# Fitting a nanobody to a Shewanella monooxygenase

The site on this antibiotic biosynthesis monooxygenase from Shewanella mixes oily side chains with charged and polar groups. A binder has to match that surface while compensating for the water it strips away. Nothing here is measured: structures and outcomes alike come from a prediction model.

Target sequence: MIAVIFEVVPTKEGKEEYLHVAAEMRQYLEGRKGLISIERFQSLTDDGKVLSLSFWDDMASITQWRNQMAHSIAEQTGIVPCLFNAYRIRVAEVVQDYSETVHEAAE

Starting nanobody: QVQLVESGGGMVQPGGSLRLSCAASGFDDSDYFMSWVRRAPGKGPEWVSTISFDGSSTSYADSVKGRFTISRDNAKNTLYLQMNSLKPEDTALYYCATIQVLPEAGLRHWGQGTQVTVSS

Here is the predicted structure of the unmutated complex.
């Protein structure tokens, strides 16, 4: 299992557009074979920082998806402004996976 | 800081050949696709060709298929476009571009371009 950890700091002007683009790209990911999960988080200590966290079966699944998306992006010839002040990506192997469902009264 | 510098443009007669190069720098261990895009005088940009990060997959616009060959040398971080059987309609400013695909983002960087002029 591979984790893809994408940290991004959108520009103030570009944050709304970034989230819109991210939602559009997510539509190409949903239901994809080899994608286990993807979710976006807002930093609690830095409201300018967003995390996209995804889990994949293997690197081959990620490579197949990147190849497919790159073809679609390559045929776009317009210049799109940079929407980020900063980003970092880490690709990591999951060495241990544990979970438990805890039933609680929630509101 | 990502930088792309194209070279190898110039004037050539119809039926001639040119080889364009693009030197890429400032990338941190990212896998990226590379492409050529051209802009003819008075026209919008036209996609020409794309190559995958490892060179295993290539694609071409119909207008250049069979005449142009894209290749890359990852040891030198250099992209190439071999252009054969050049025609006047190939006259354009040729741009090198990168494509980095992230789970919820796509990034593109562009060079300054190199001029190709095909005339008698």
């Amino acid at each position: 299992m591979i984790a893809v950890i994408f940290e991004v700091v959108p520009t103030k002007e570009g944050k709304e557009e970034y989230l819109h683009v991210a939602a559009e790209m997510r539509q190409y990911l949903e239901g994809r074979k080899g994608l286990i999960s993807i979710e976006r988080f807002q930093s609690l200590t830095d409201d300018g920082k967003v995390l996209s966290l995804s889990f994949w079966d293997d690197m081959a699944s990620i490579t197949q998806w990147r190849n497919q998306m790159a073809h679609s992006i390559a045929e776009q010839t317009g210049i799109v402004p940079c929407l980020f002040n900063a980003y970092r990506i880490r690709v990591a192997e999951v060495v241990q996976d544990y979970s438990e469902t805890v039933h609680e009264a929630a509101e | 800081q990502v930088q792309l510098v194209e070279s190898g443009g110039g004037m050539v007669q119809p039926g001639g050949s040119l080889r364009l190069s693009c030197a890429a720098s400032g990338f941190d261990d990212s896998d990226y696709f590379m492409s050529w895009v051209r802009r003819a005088p008075g026209k919008g940009p036209e996609w020409v060709s794309t190559i995958s990060f490892d060179g295993s997959s290539t694609s071409y616009a119909d207008s250049v298929k069979g005449r142009f060959t894209i290749s890359r040398d990852n040891a030198k971080n250099t992209l190439y476009l071999q252009m054969n059987s050049l025609k006047p309609e190939d006259t354009a400013l040729y741009y090198c571009a990168t494509i980095q695909v992230l789970p919820e983002a796509g990034l593109r960087h562009w060079g300054q371009g190199t001029q190709v002029t095909v005339s008698s």

Numbering runs sequentially along each chain, without an antibody scheme. Every replacement is in one of the nanobody's binding loops (CDR1, CDR2 or CDR3), and each step is compared with the baseline, the best design so far.

## F53S, P103K and L107Y

Do F53S in CDR2 and P103K and L107Y in CDR3 affect binding at all? Yes, they are predicted to weaken it.

In the baseline, Phe53 meets target Thr63, Pro103 meets target Val4 and Trp65, and Leu107 meets target Phe84 and Tyr87. The variant cannot be placed reliably. Burying lysine's charge among nonpolar groups is one possible cause.

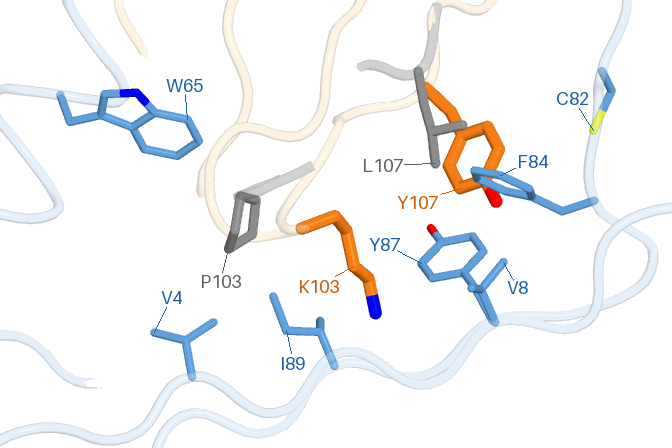
P103K and L107Y laid onto the earlier pose near target Val4, Trp65, Phe84 and Tyr87, with old side chains gray, new ones orange and target residues blue. These views use one predicted model apiece and draw its polar contacts as dashes; the text goes by what most predictions agree on, which may be fewer bonds.

## P103I

After P103I in CDR3, does binding go down? No, predicted binding goes up, and this becomes the baseline.

Ile103 keeps the contact with target Val4, reaches Trp56 and hydrogen-bonds through its backbone to Trp65, although binder Phe53 leaves target Thr63. Unlike proline, isoleucine offers a backbone NH and a branched, oily side chain, and either may help.

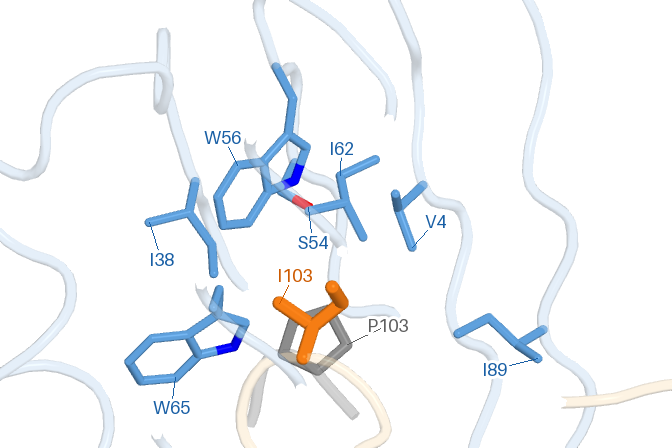
P103I among target Val4, Trp56 and Trp65.

## L102F and L107F

Do L102F and L107F in CDR3 strengthen or weaken the complex? They weaken it in the model.

Phe102 adds target Ile89 to its contacts with Phe6 and Tyr87, while Phe107 trades target Tyr87 for Phe84. Hydrogen bonds to target His71 and Thr77 disappear elsewhere, so the two rings together may shift the nanobody.

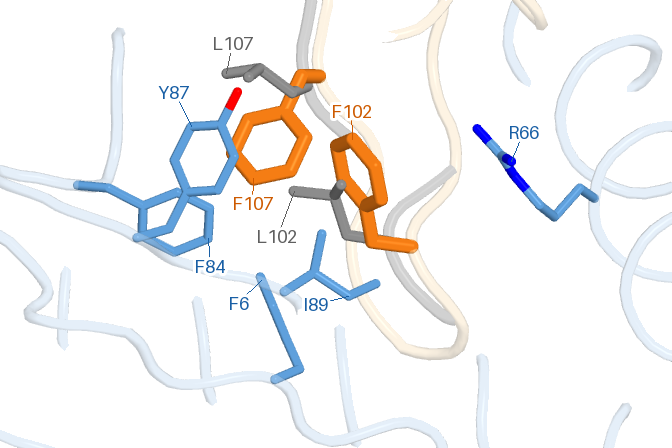
L102F and L107F beside target Phe6, Phe84, Tyr87 and Ile89.

## T50M, E104M and L107V

What do T50M in CDR2 and E104M and L107V in CDR3 do to affinity? They are expected to lower it.

Met50 covers more of the target helix around Ala74, and Val107 still meets target Tyr87. Met104 lies against target Met25 and Leu29 but forfeits glutamate's salt bridges to Arg26 and Arg40 and its hydrogen bond to Ser52. The added packing may not repay that loss.

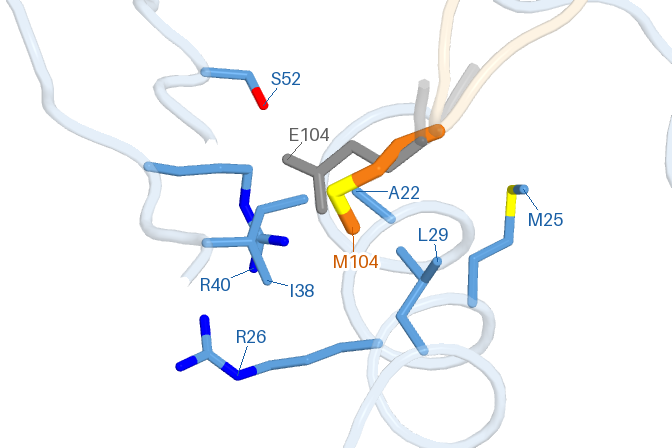
E104M near target Met25, Arg26, Arg40 and Ser52.

## S57R and I103V

Do S57R in CDR2 and I103V in CDR3 change binding? Yes, predicted binding weakens greatly.

No dependable complex emerges. Arginine replaces a serine that hydrogen-bonds to target His71, and valine shortens the side chain lying against target Val4 and Trp56. Either could be responsible.

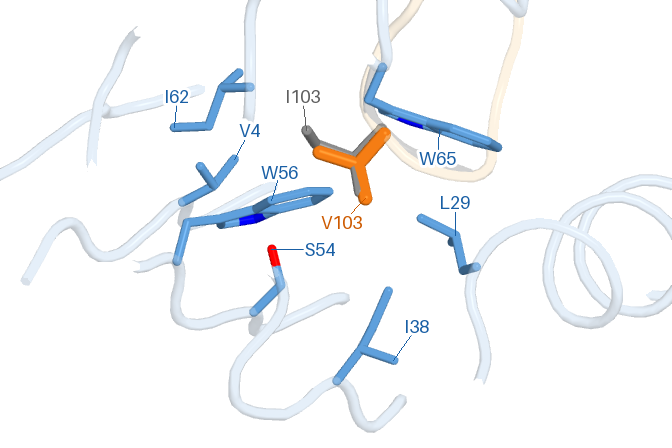
I103V near target Val4, Trp56 and Trp65.

## F33R, L102R and I103L

After F33R in CDR1 and L102R and I103L in CDR3, does binding fall? Yes, it falls steeply in the model, leaving the nanobody's position uncertain.

Phe33 normally rests on target Asn67, Ala70 and His71, and Leu102 on target Phe6 and Tyr87. Arginines probably suit these uncharged patches poorly, and leucine's different branching at 103 may also matter.

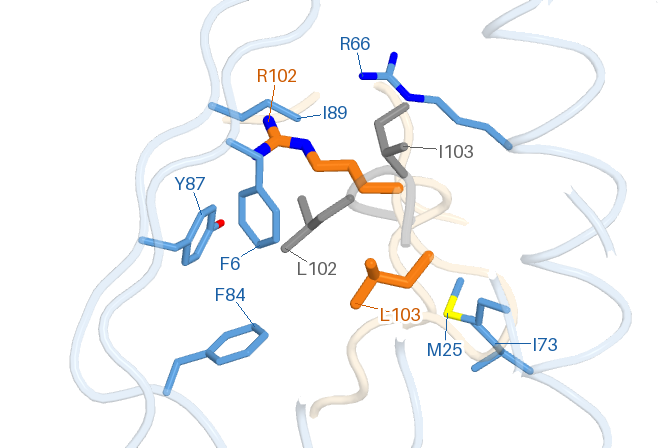
I103L and L102R laid onto the earlier pose near target Phe6, Phe84 and Tyr87.

## T50D, V101S and L102E

Do T50D in CDR2 and V101S and L102E in CDR3 tighten or loosen the complex? They are predicted to loosen it severely, with no settled arrangement.

Baseline Thr50 touches target Ala74, Val101 touches target Arg66, Met69 and Ala70, and Leu102 faces aromatic rings. The more polar replacements would likely shed water there without finding good partners.

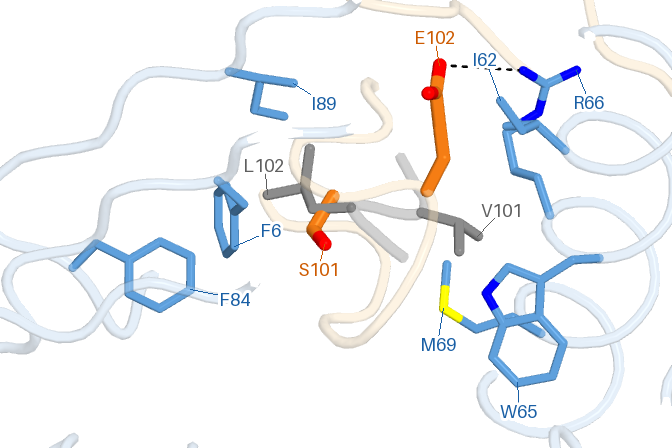
L102E and V101S near target Phe6, Arg66 and Met69.

## S57A, L102F and E104Y

What happens to affinity with S57A in CDR2 and L102F and E104Y in CDR3? Computed affinity drops sharply.

The step removes the hydroxyl that bonds to target His71 and the charge that pairs with target Arg26 and Arg40. Two new rings may also crowd the loop, though the model gives no trustworthy geometry to check.

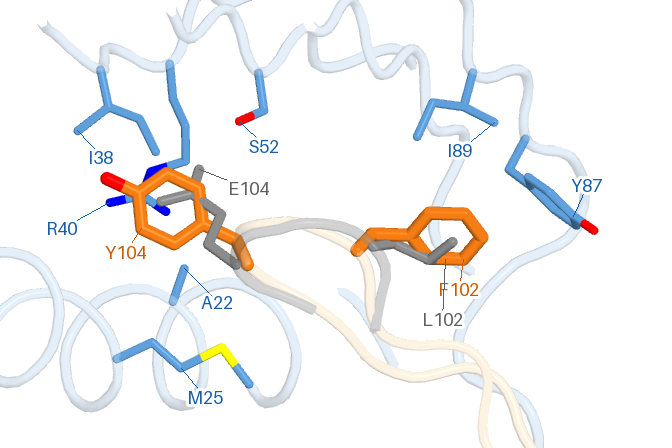
E104Y and L102F near target Arg40, Ser52 and Tyr87.

## S59T, V101Y and G106L

Do S59T in CDR2 and V101Y and G106L in CDR3 make any difference? Yes, modelled binding is far weaker, and the docking is unresolved.

In the baseline, Ser59 grazes target His71, Gly106 grazes target Met25 and Ile73, and Val101 sits against a target helix. All three grow, so crowding is plausible.

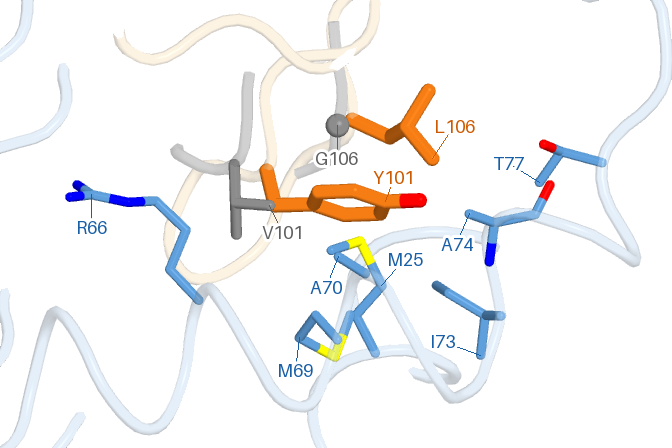
V101Y and G106L near target Met25, Met69, Ala70 and Ile73.

## I99W and A105L

After I99W and A105L in CDR3, does binding decline? Yes, the predicted decline is large, and no clear binding mode remains.

Ile99 already meets target Ala70, Ile73 and Ala74, while Ala105 tucks against target Phe6, Tyr18 and Phe84. Both replacements are hydrophobic, which points to size or shape as the problem.

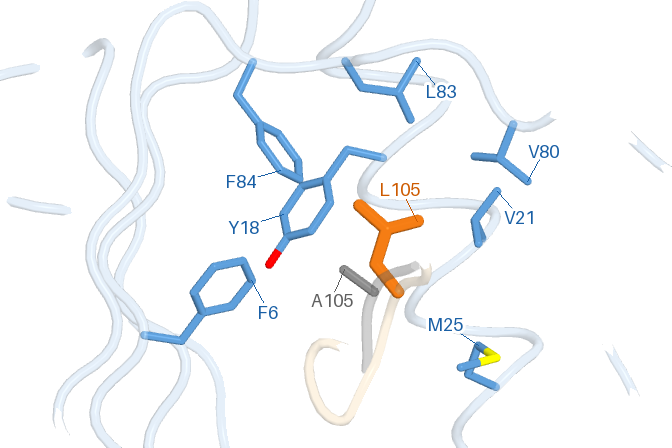
A105L among target Phe6, Tyr18 and Phe84.

## F33N, L107E and R108D

Do F33N in CDR1 and L107E and R108D in CDR3 strengthen or weaken the complex? They weaken it greatly in the model, which finds no convincing fit.

The ring over target Ala70 goes, an acid replaces the leucine beside target Tyr87, and aspartate cannot donate binder Arg108's hydrogen bonds to the target backbone at Ile73 and Gln76. Each could contribute.

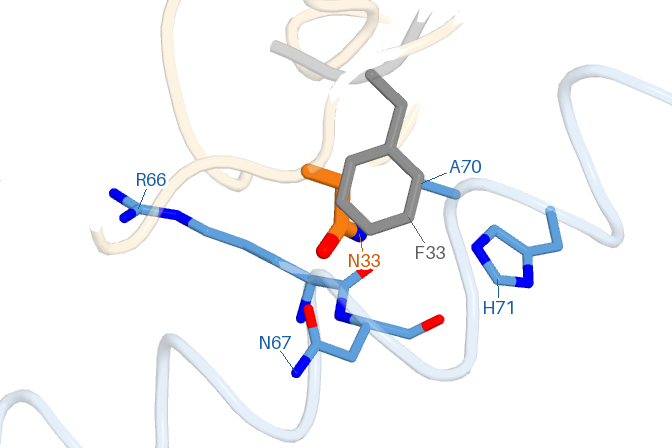
F33N beside target Asn67, Ala70 and His71.

## E104I

What does E104I in CDR3 do to affinity? It lowers predicted affinity drastically, and the nanobody's placement becomes unreliable.

Isoleucine can neither pair with target Arg26 and Arg40 nor accept a side-chain hydrogen bond from Ser52. As a lone replacement, it gives the clearest sign that this position favors an acid.

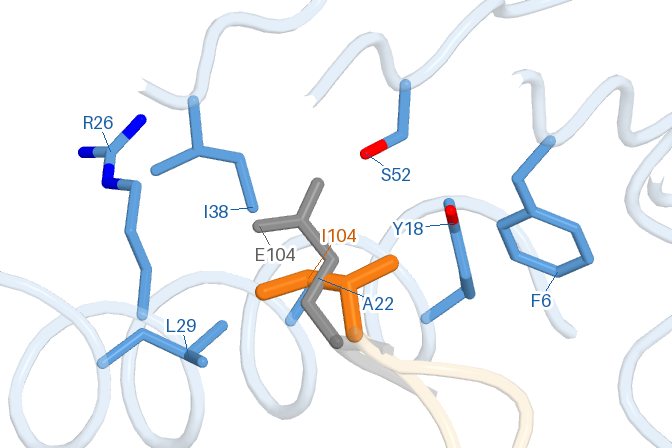
E104I near target Ala22, Arg26, Ile38 and Ser52.

## S59G, V101Y and R108N

Do S59G in CDR2 and V101Y and R108N in CDR3 alter binding? Yes, it is expected to be much weaker, with no well-defined complex.

Ser59 has little contact to lose, but asparagine may fall short of the target backbone that Arg108 reaches. Tyr101 again accompanies a large loss, suggesting limited room beside target Met69 without proving it.

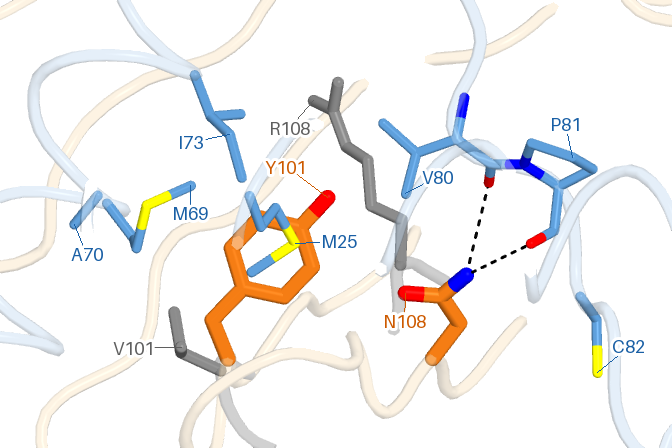
V101Y and R108N near target Met69, Ala70, Ile73 and Val80.

## F33Y, Q100R and L107F

After F33Y in CDR1 and Q100R and L107F in CDR3, does binding go down? No, predicted binding rises, and all three join Ile103 in the baseline.

Tyr33, with its added hydroxyl, hydrogen-bonds to both the backbone and the side chain of target Asn67. Phe107 spreads across target Cys82, Phe84 and Tyr87, while Arg100, like glutamine before it, only brushes Tyr87. Binder Asp31 also gains a salt bridge to target Arg66, though bonds to target His71 and Thr77 are lost. The credit cannot be divided among the replacements.

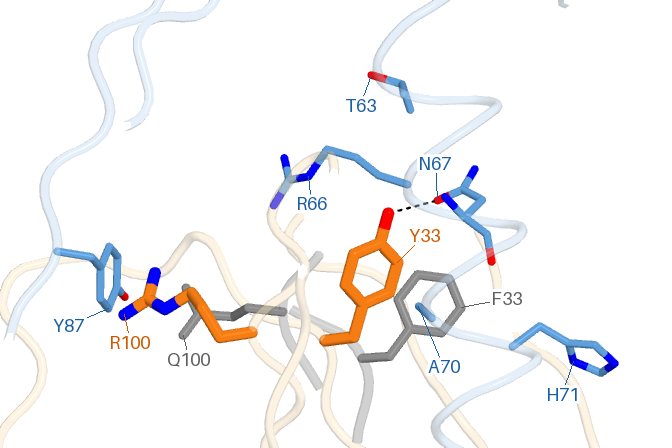
F33Y and Q100R near target Arg66, Asn67, Ala70 and Tyr87.

## E104D and A105N

Do E104D and A105N in CDR3 strengthen or weaken the complex? They do neither appreciably in the model, so the baseline stands.

The shorter Asp104 keeps its links to target Arg40 and Ser52 but loses Arg26. Asn105 stays against target Phe84 and exchanges Phe6 for Tyr18. Retaining the carboxylate may be what makes the pair tolerable.

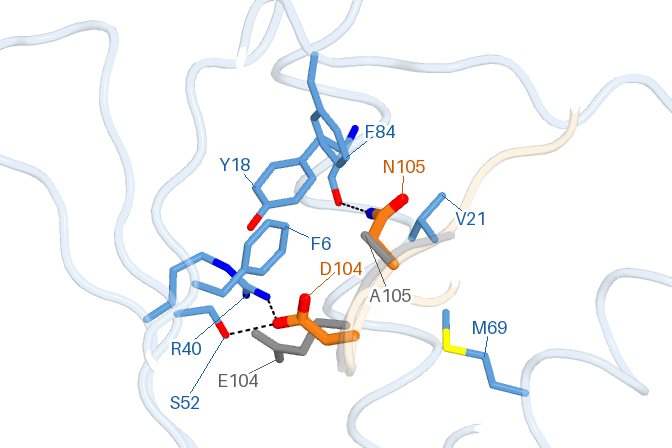
E104D and A105N near target Tyr18, Arg40, Ser52 and Phe84.

## G106V

What does G106V in CDR3 do to affinity? It leaves computed affinity about level and is not kept.

Valine rests on target Ile73, which glycine only skims, but binder Arg108 loses its hydrogen bond to the backbone of target Gly78. The effects may cancel.

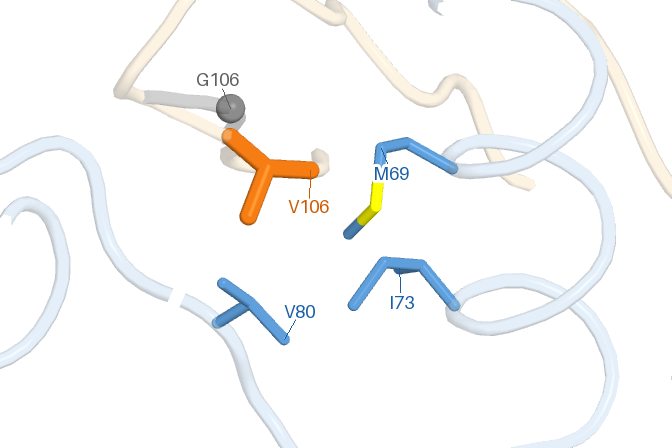
G106V beside target Met69, Ile73 and Val80.

## D31S, E104V and R108K

Do D31S in CDR1 and E104V and R108K in CDR3 do anything to binding? Yes, they are predicted to weaken it greatly.

Ser31 loses the salt bridge to target Arg66. Val104 touches target Phe6 and Ala22 but gives up the links to Arg26, Arg40 and Ser52. Lys108 preserves much of arginine's bonding to the target backbone, so the missing acids are the likelier cause.

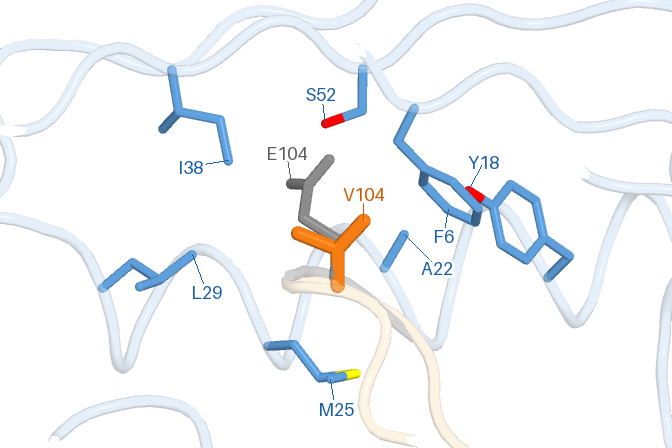
E104V near target Phe6, Ala22 and Ser52.

## L102F and R108Q

After L102F and R108Q in CDR3, does binding drop? No, modelled binding improves, and both are kept.

Phe102 meets the same target rings as leucine: Phe6, Phe84 and Tyr87. Gln108 stays on target Ile73 and replaces arginine's hydrogen bonds with new ones to the backbone of target Val80. Binder Ile103 also reaches target Leu29. Earlier steps containing L102F lose ground, so its own contribution is uncertain.

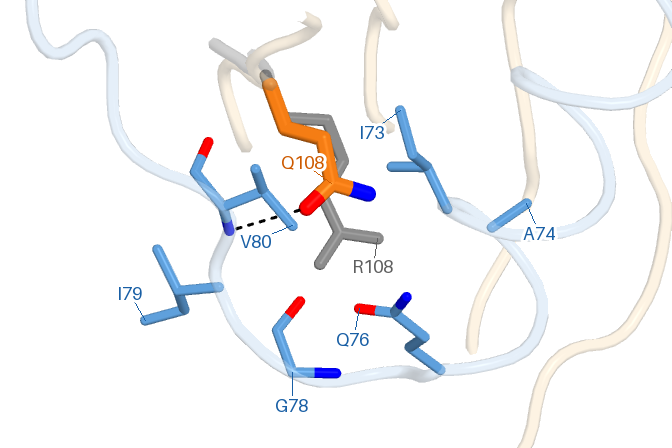
R108Q near target Ile73, Gln76, Gly78 and Val80.

## The resulting design

The best design carries F33Y, Q100R, L102F, P103I, L107F and R108Q. It is predicted to bind far better than the starting nanobody, with moderate confidence in the modelled interface.

Final sequence: QVQLVESGGGMVQPGGSLRLSCAASGFDDSDYYMSWVRRAPGKGPEWVSTISFDGSSTSYADSVKGRFTISRDNAKNTLYLQMNSLKPEDTALYYCATIRVFIEAGFQHWGQGTQVTVSS

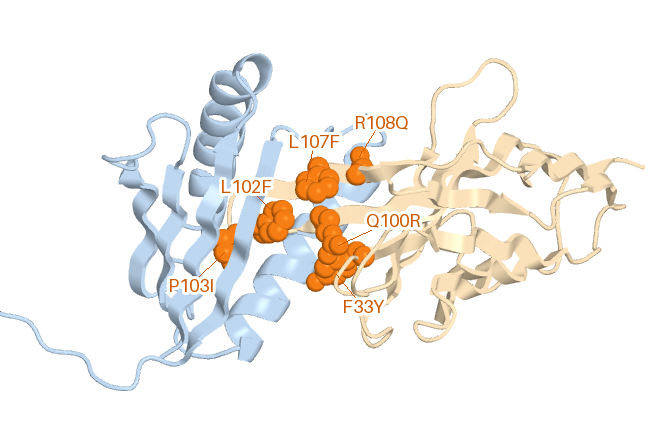
The whole final complex, with the target pale blue, the binder pale orange and the side chains that differ from the start as orange spheres.

## What does this target want from a binder?

The predictions favor a largely hydrophobic CDR3 carrying an acid at 104. Glutamate there pairs with target Arg26 and Arg40 and bonds to Ser52, and aspartate is tolerated alongside A105N. Isoleucine at 103, against target Val4, Trp56 and Trp65, is the only gain traced to a single replacement. Phenylalanines at 102 and 107 cover the target's aromatic patch, although their value appears to depend on the accompanying residues.

Around this core, the favored design has polar groups with specific partners: binder Asp31 with target Arg66, binder Tyr33 with target Asn67, and binder Gln108 with the backbone of target Val80.

Above all, the predictions argue against removing the acid at 104. Less firmly, because these replacements come in combinations, they disfavor charges at 102, 103 and 107, loss of the ring at 33, and much bulkier side chains at 99, 101 and 105.